How does a small protein hold a surface that is part exposed strand and part helix, with greasy side chains lying close to charges of both signs? It has to cover the nonpolar groups while finding partners for the polar ones it shuts away from water. That is the problem posed by this site on the CRISPR-associated endoribonuclease Cas2 from Verrucomicrobiae. Every structure and outcome here is a prediction, and none rests on measured binding.

The target sequence is MLYLITYDVPSTKAGDRRRARLAKHLEGLALRVQFSVFEMEAPPERLPGILANLEPLLDAKEDSLRIYPLCGACAGRAIHLGRKALYEHGPLLWW

The starting 85-residue minibinder is GLYNYNIRLMMRRLRIKETGDELFKMNVYLNRDGKEIRAFIEILFKNGELKIQKLWSLDYGVELTESEKEMVIEVAIEAVKEVLQ

Co-folded model of the target and the binder:
């Protein structure tokens, strides 16, 4: 399953630190496609454990993080305008 | 396949448009005392060589032991070589 992950964290000193830790964590889970937008491919059964690791990184009152599941056909029809991506992507492989 | 089939791995293969070099981003799933832990490893393929760029735990509050890091590196390099052949 492909997931689109997006977040909104306030531009404060504490918020900047949370945003940096969140982005570092998400870099290991997903591909960063914009400053606060990541695309994660993961089995649906892994999602609860992923959420448990994300939740401590957020401030429940100030931060917002959203995850949208995308079907493969829908993901393939995504439209990209403006600045080109830095990478060409191959398929996700599992062992 | 992988070295011992006890290790699960997920790989993203990327090409850097500016240089043509390849970047491999992998999640490696380890067993520690009956619990699964996850590691992130990033390997750059440049000039025919593999170089480890990043390696850390994806579990909150967990650090990888030196033995776990060595295992992650070994299985990740094996997987990259399999894809490159």
């Amino acid at each position: 399953m492909l997931y689109l992950i997006t977040y909104d964290v306030p531009s404060t000193k504490a918020g900047d630190r949370r945003r940096a830790r969140l982005a570092k964590h998400l870099e290991g889970l997903a591909l960063r496609v914009q400053f606060s937008v990541f695309e994660m491919e993961a089995p649906p059964e892994r999602l609860p454990g992923i959420l448990a690791n994300l939740e401590p990184l957020l401030d429940a009152k100030e931060d917002s993080l959203r995850i949208y599941p995308l079907c493969g056909a829908c993901a393939g029809r995504a439209i990209h305008l403006g600045r080109k991506a830095l990478y060409e992507h191959g398929p996700l492989l599992w062992w | 396949g992988l070295y011992n089939y006890n290790i699960r791995l997920m790989m993203r293969r990327l090409r850097i448009k500016e240089t043509g070099d390849e970047l491999f981003k992998m999640n490696v799933y380890l067993n520690r005392d009956g619990k699964e832990i996850r590691a992130f490893i990033e390997i750059l393929f440049k000039n025919g060589e593999l170089k480890i760029q990043k390696l850390w735990s994806l579990d909150y509050g967990v650090e990888l032991t030196e033995s776990e890091k060595e295992m992650v590196i070994e299985v990740a390099i094996e997987a990259v070589k399999e894809v490159l052949q």

The binder's first strand runs along the target's tail, from target L86 to W95, while its other strands and a loop face the helical surface around target G28. Each candidate carries mutations in the binder and is compared with the template, the best design so far.

How would L14A with K17E change the binder's engagement with the target? It is predicted to weaken, and the candidate finds no reliable placement. In the template, L14 lies against target L31, Y87 and H89, while K17 pairs its backbone with target L86 and rests on target Y87 and E88. Alanine would cover less surface, and glutamate would bring negative charge near target E88. Either could be responsible.

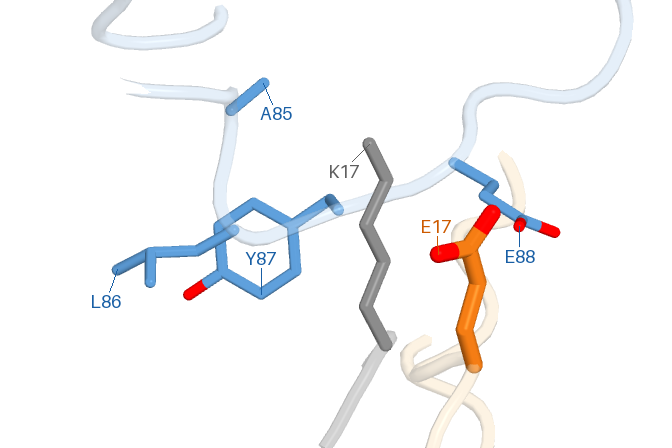
K17E near target A85, L86, Y87 and E88, with the variant laid onto the earlier design's pose; old side chains are gray, new ones orange and target residues blue. Only one of the repeated predictions is pictured each time, with dashes for its possible hydrogen bonds; the discussion ignores those that don't recur across predictions.

If only better binders are worth keeping, does E36W with L58W qualify? It does not: predicted binding goes down, with no dependable pose. Binder E36 forms a salt bridge with target R46, which tryptophan cannot replace. Binder L58 sits in a loop against target G28 and L29, where a large double ring may be hard to accommodate.

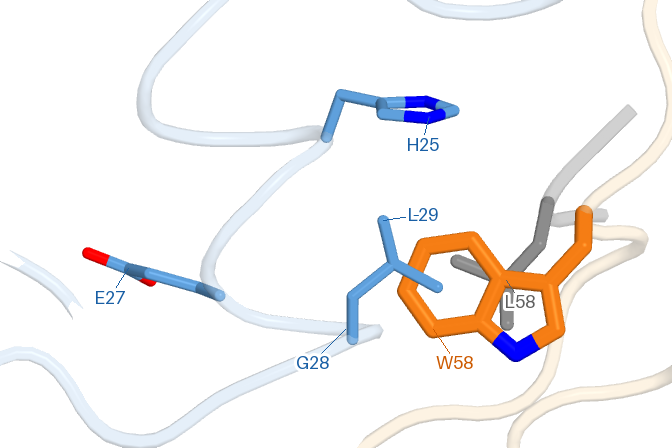
L58W beside target H25, E27, G28 and L29.

Does L9I with W56S strengthen binding? No, modelled binding gets weaker and the docking becomes uncertain. Binder L9 meets target W95 through both backbone and side chain, and binder W56 leans on target K24. Isoleucine branches closer to the backbone, which may alter the fit, while serine gives up the broad ring that can cover a lysine's hydrocarbon stem.

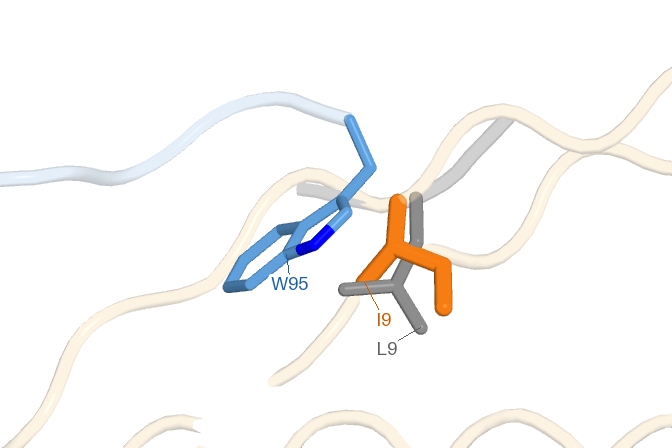
L9I near target W95, with the variant laid onto the earlier design's pose.

Which way does binding shift, if at all, with M10F and R13D? The prediction shifts downward, leaving no trustworthy complex. Binder M10 nestles against target L92 and W94, where a rigid ring may fit less easily. Binder R13 only grazes target E88, H89 and G90, but aspartate would reverse its charge near that glutamate.

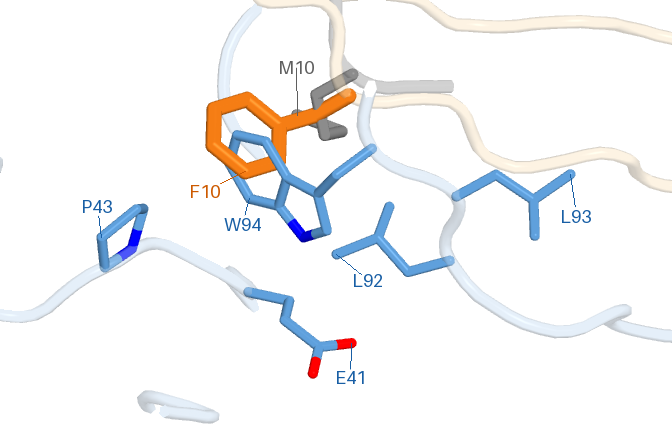
M10F among target E41, P43, L92, L93 and W94, with the variant laid onto the earlier design's pose.

What do M10L and K54R do to engagement? They leave it about unchanged in the prediction, so the template stays. Leucine keeps methionine's contacts with target L92 and W94, and arginine keeps lysine's salt bridge with target E27. Binder R12 gains a hydrogen bond to the backbone of target E41, without evident benefit. Both mutations preserve the local chemistry, which probably explains the even result.

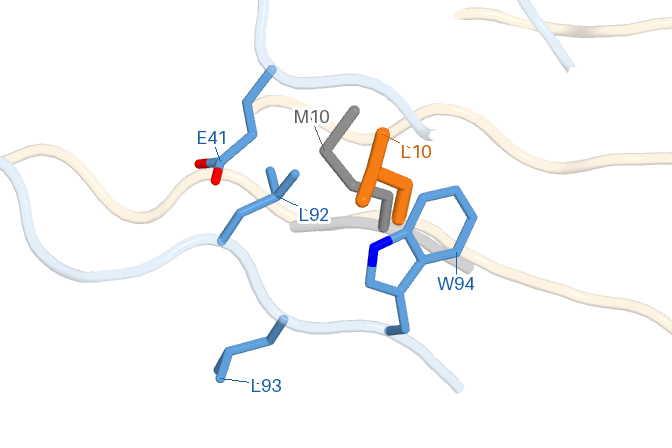
M10L beside target E41, L92, L93 and W94.

Does M10Y with F40V earn a place? No, computed binding falls and the binder has no settled position. Tyrosine brings a ring and a hydroxyl to the nonpolar contact with target L92 and W94. Binder F40 lies over target G28, whose lack of a side chain lets a flat ring approach closely, and valine may not reach. Both aromatic replacements of M10 have fared poorly, though neither comes alone.

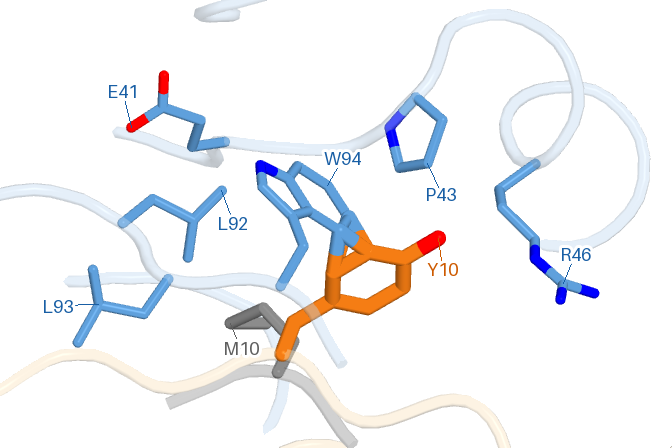
M10Y among target E41, P43, R46, L92, L93 and W94.

Is binding stronger with L2Q and L58H? No, it is expected to be weaker, and no clear binding mode emerges. Binder L2 touches target W95, and binder L58 covers target G28 and L29. Both mutations put polar groups where leucine makes nonpolar contact, so the cost may lie in burying them without hydrogen-bond partners.

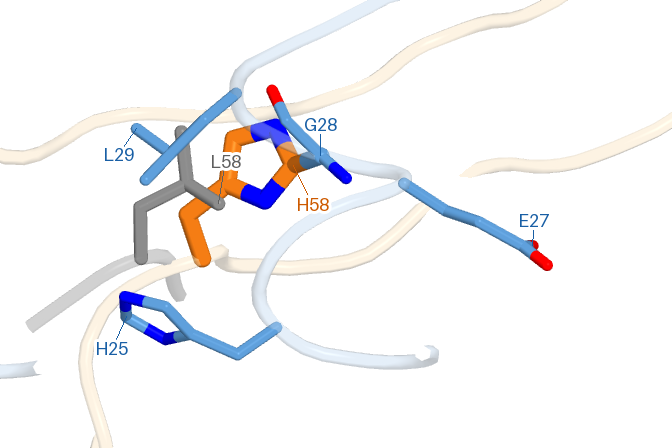
L58H beside target H25, E27, G28 and L29.

How does binding move when L58H is paired with Y60W? It moves down in the model, and the pose is unreliable. Binder Y60 rests on target P56 and L57 and hydrogen bonds through its backbone to target N53. Tryptophan is still aromatic, but its bulk could displace the loop. Histidine at 58 appears in two losing candidates, which casts suspicion on it without isolating it.

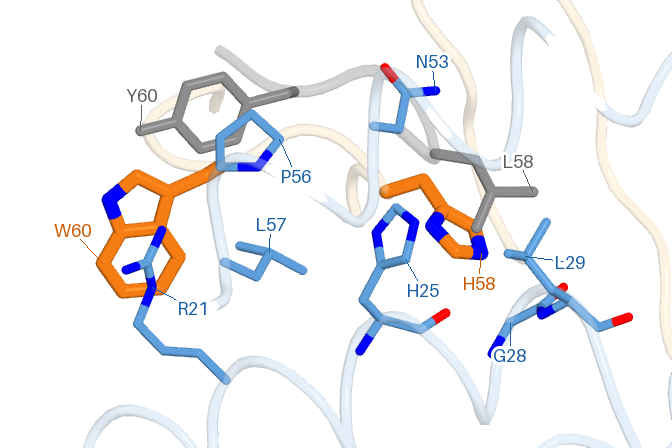
L58H and Y60W near target R21, H25, G28, L29, N53, P56 and L57.

How would F40N with E42W affect engagement? Predicted engagement weakens, with no convincing arrangement of the two proteins. Binder E42 sits near target E27, so removing its charge might relieve repulsion. However, tryptophan adds considerable bulk, and asparagine takes away the ring over target G28. Any electrostatic benefit is hidden in the combined result.

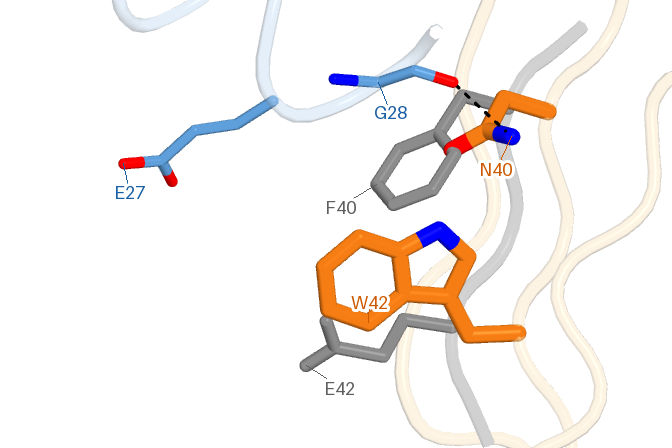
F40N and E42W facing target E27 and G28.

Would L9Y with E82S pass a screen for improved binding? It would not: modelled binding drops, and the placement is doubtful. Both positions meet target W95, L9 from the binder's first strand and E82 through a hydrogen bond from its helix. Tyrosine may crowd the tryptophan, while serine is probably too short to keep that bond.

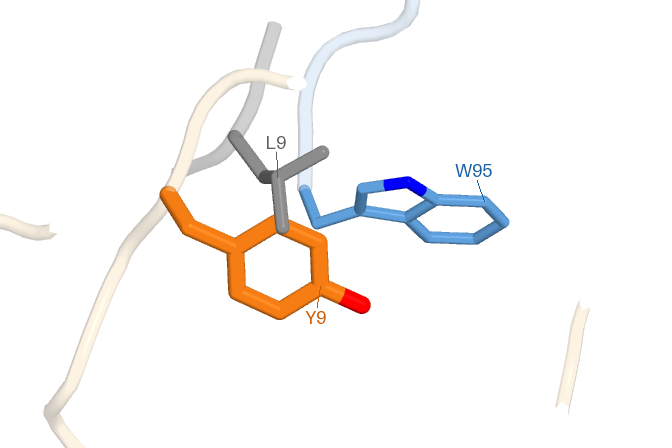
L9Y next to target W95.

Does K17E with F40M tighten binding? No, the prediction is for weaker binding without a well-defined pose. Methionine remains nonpolar but lacks phenylalanine's flat face for target G28. Glutamate again replaces the lysine beside target E88, so charge repulsion is a plausible reason for both K17E results, although each includes another mutation.

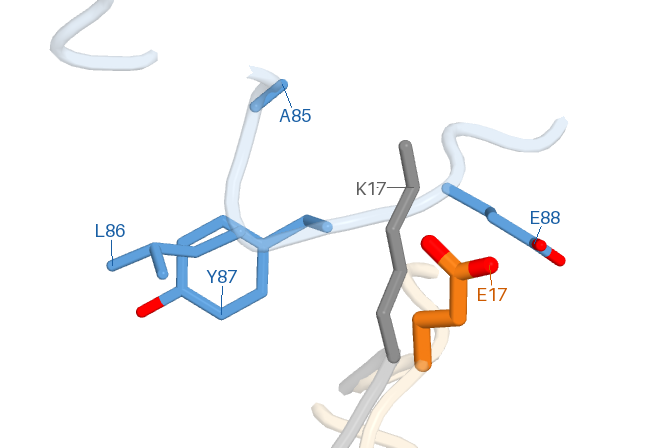
K17E near target A85, L86, Y87 and E88, with the variant laid onto the earlier design's pose.

Where does binding go with R12W and F40H? It is predicted to go down, and the complex cannot be placed with confidence. Binder R12 hydrogen bonds to the backbone of target L29 and contacts target A30 and L92. Tryptophan lacks arginine's flexible reach and charged tip. Histidine keeps a ring over target G28, but a smaller and more polar one.

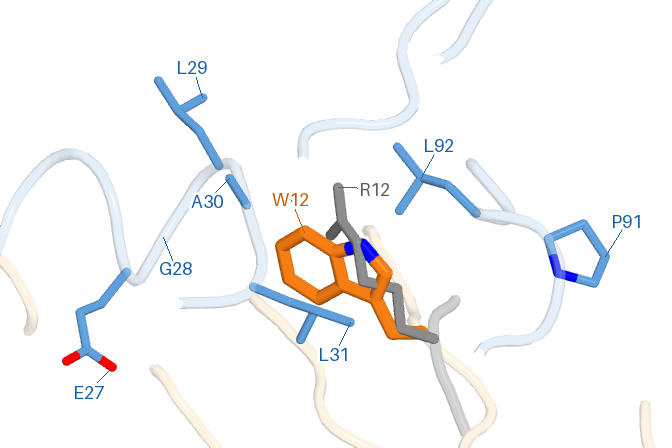
R12W among target E27, G28, L29, A30, L31, P91 and L92.

What happens to engagement with I16V and D59E? It strengthens greatly in the prediction, and this candidate becomes the template. Valine still touches target Y87, glutamate keeps aspartate's hydrogen bond to target N53, and binder R38 gains contact with target L29. A smaller strand residue or a longer loop residue may let the binder seat better, but such similar contacts do not explain so large a gain.

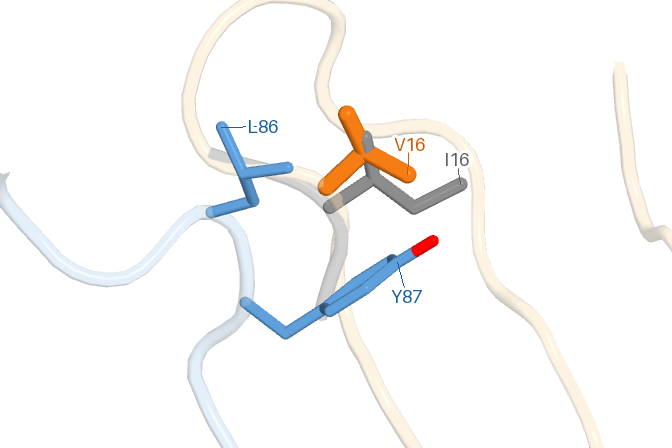
I16V beside target L86 and Y87.

Are L58A and E59Q worth keeping in this new template? They are not: predicted binding falls sharply. Binder L58 covers target H25, G28 and L29 and bonds through its backbone to target N53, whereas alanine has only a backbone bond to target H25. Glutamine loses the bond from position 59 to target N53, and binder Y60 lets go of target N53 and P56. The loop appears to slip, and gains elsewhere, including a salt bridge from binder K25 to target E27, do not compensate.

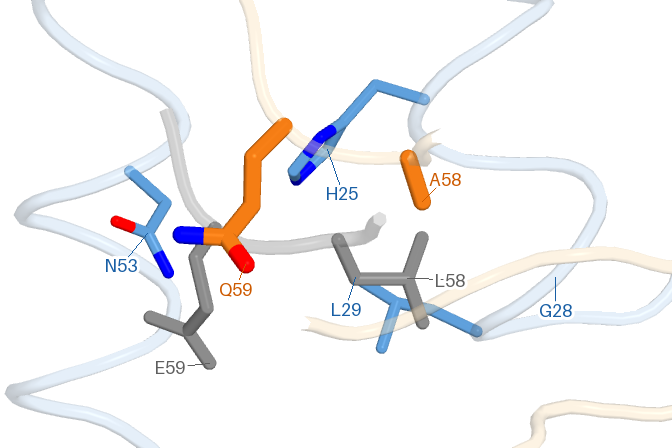
L58A and E59Q near target H25, G28, L29 and N53.

Do R12I and K25R strengthen binding? No, computed binding is far weaker. In this template, R12 forms a salt bridge with target E41 and touches target L92. Isoleucine loses both and lies against target L29, A30 and H89 instead. Arginine at 25 makes fuller contact with target E27, but binder M10 leaves target W94 and binder L14 leaves target Y87. This suggests that the first strand shifts, perhaps for want of its polar anchor.

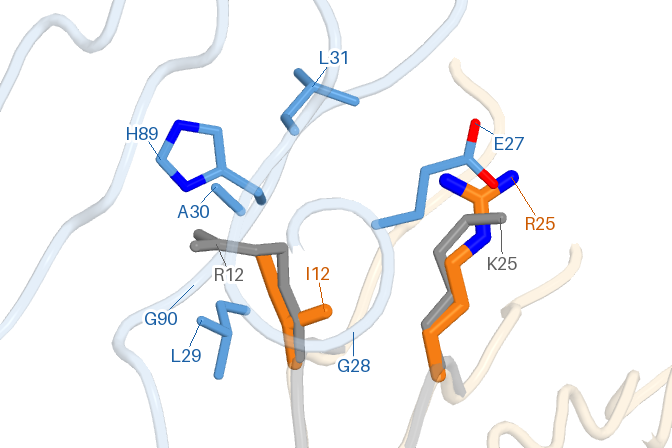
R12I and K25R near target E27, G28, L29, A30, L31, H89 and G90, with the old binder laid onto the new pose.

Does binding shift with E49K and W56Y? It shifts upward in the model, and both mutations join the template. Tyrosine keeps tryptophan's contact with target K24 and adds a hydrogen bond to its backbone. Binder M11 gains contact with target L93, while binder L2 leaves target W95. Position 49 has no lasting target contact before or after, so tyrosine is the likelier contributor, though the charge reversal could act indirectly.

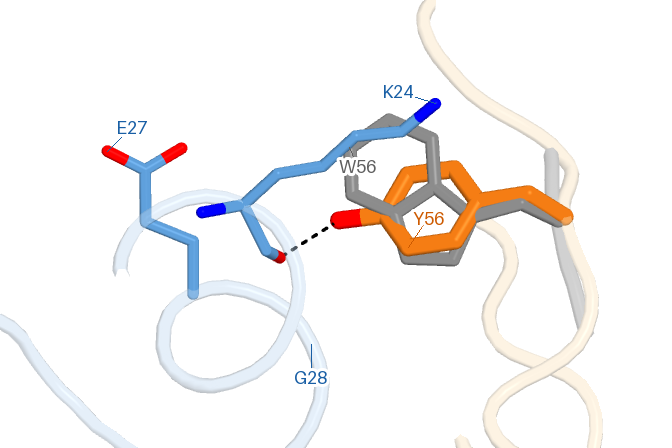
W56Y beside target K24, E27 and G28.

How would K17N with L58K alter engagement? It is predicted to weaken severely, with no credible pose remaining. Binder K17 stretches along target A85 through E88, a span that the shorter, neutral asparagine is unlikely to cover. Lysine at 58 puts a charge where leucine covers target H25, G28 and L29. Every replacement of L58 has accompanied a loss, suggesting that both its size and its nonpolar character matter.

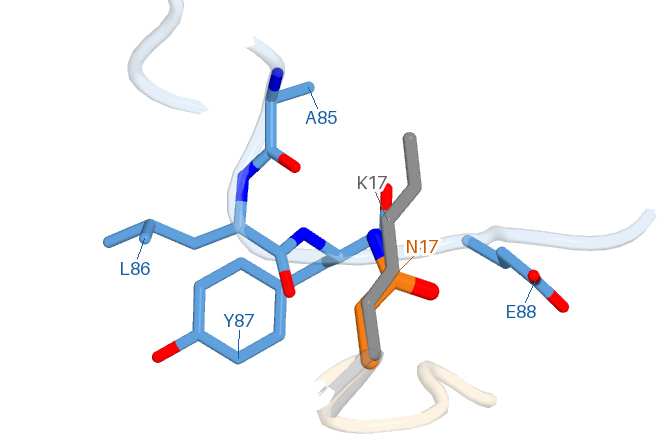
K17N near target A85, L86, Y87 and E88, with the variant laid onto the earlier design's pose.

Does R38S with K54R qualify as an improvement? It does: predicted binding rises, and the candidate becomes the template. Serine gives up arginine's contact with target L29, while R54 maintains the salt bridge to target E27. Binder K25 gains a bond to the backbone of target E27 and contact with target L31, and the backbone of binder L58 regains its bond to target N53. K54R brought no clear gain alongside M10L, so room freed at 38 may be what helps, but the partners and templates differ.

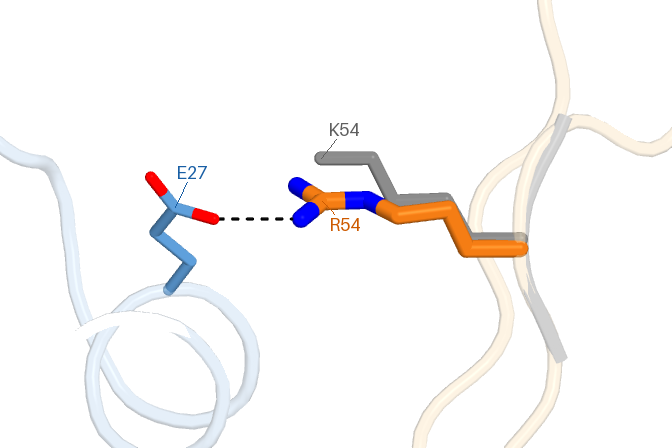
K54R facing target E27.

Is binding stronger with Y29R and E36D? No, it is expected to be much weaker. Binder Y29 lies against target R46 and W94, and arginine trades those contacts for a positive charge beside target R46. The shorter aspartate also loses the salt bridge to that residue. Binder R8 and R13 gain backbone bonds to the target's tail, but binder R12 loses its bond to target L29. Leaving target R46 facing a like charge with no acidic partner is a likely cause.

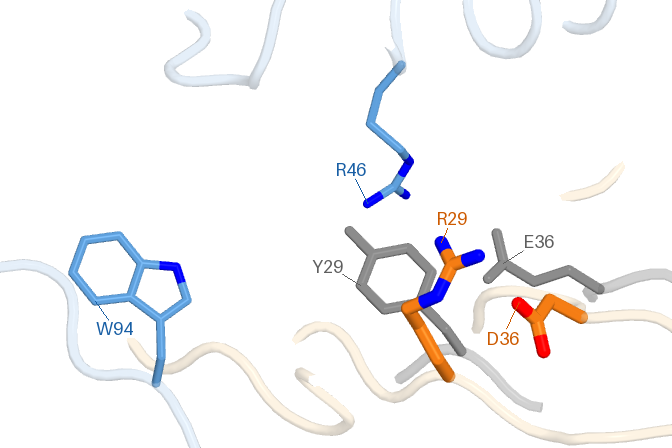
Y29R and E36D near target R46 and W94.

The best design overall carries I16V, R38S, E49K, K54R, W56Y and D59E. It is predicted to bind far better than the start, with a confidently modelled interface.

Its sequence is GLYNYNIRLMMRRLRVKETGDELFKMNVYLNRDGKEISAFIEILFKNGKLKIQRLYSLEYGVELTESEKEMVIEVAIEAVKEVLQ

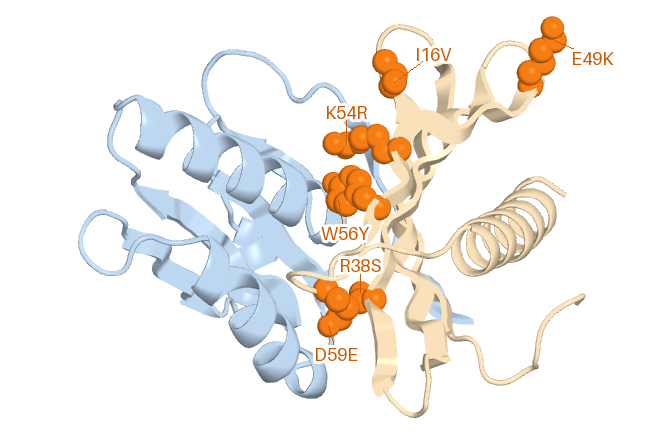
The whole final complex, with the target pale blue, the binder pale orange and the side chains that differ from the start shown as orange spheres.

So what does this target want? The predictions favor a binder strand that pairs through positions 9, 11, 15 and 17 with the backbone of target W95, L93, E88 and L86. Along it they favor nonpolar, nonaromatic side chains at 9, 10, 14 and 16, arginine at 12 to reach the target's backbone, and lysine at 17. Binder E82 and V83 complete the surroundings of target W95.

Across the rest of the site, they favor phenylalanine at 40 over target G28, tyrosine at 56 against target K24, and a positive side chain at 54 for target E27. The loop does best with leucine at 58, glutamate at 59 for target N53, and tyrosine at 60. Target R46 is best met by tyrosine at 29 and glutamate at 36, while position 38 can be small.

The predictions discourage like charges near target R46 or E88, added bulk at close nonpolar contacts, and shrinking or polarizing the side chains over target G28. Because the mutations come in pairs, these preferences are inferences, and they lean toward modest changes that preserve the chemistry of the main contacts.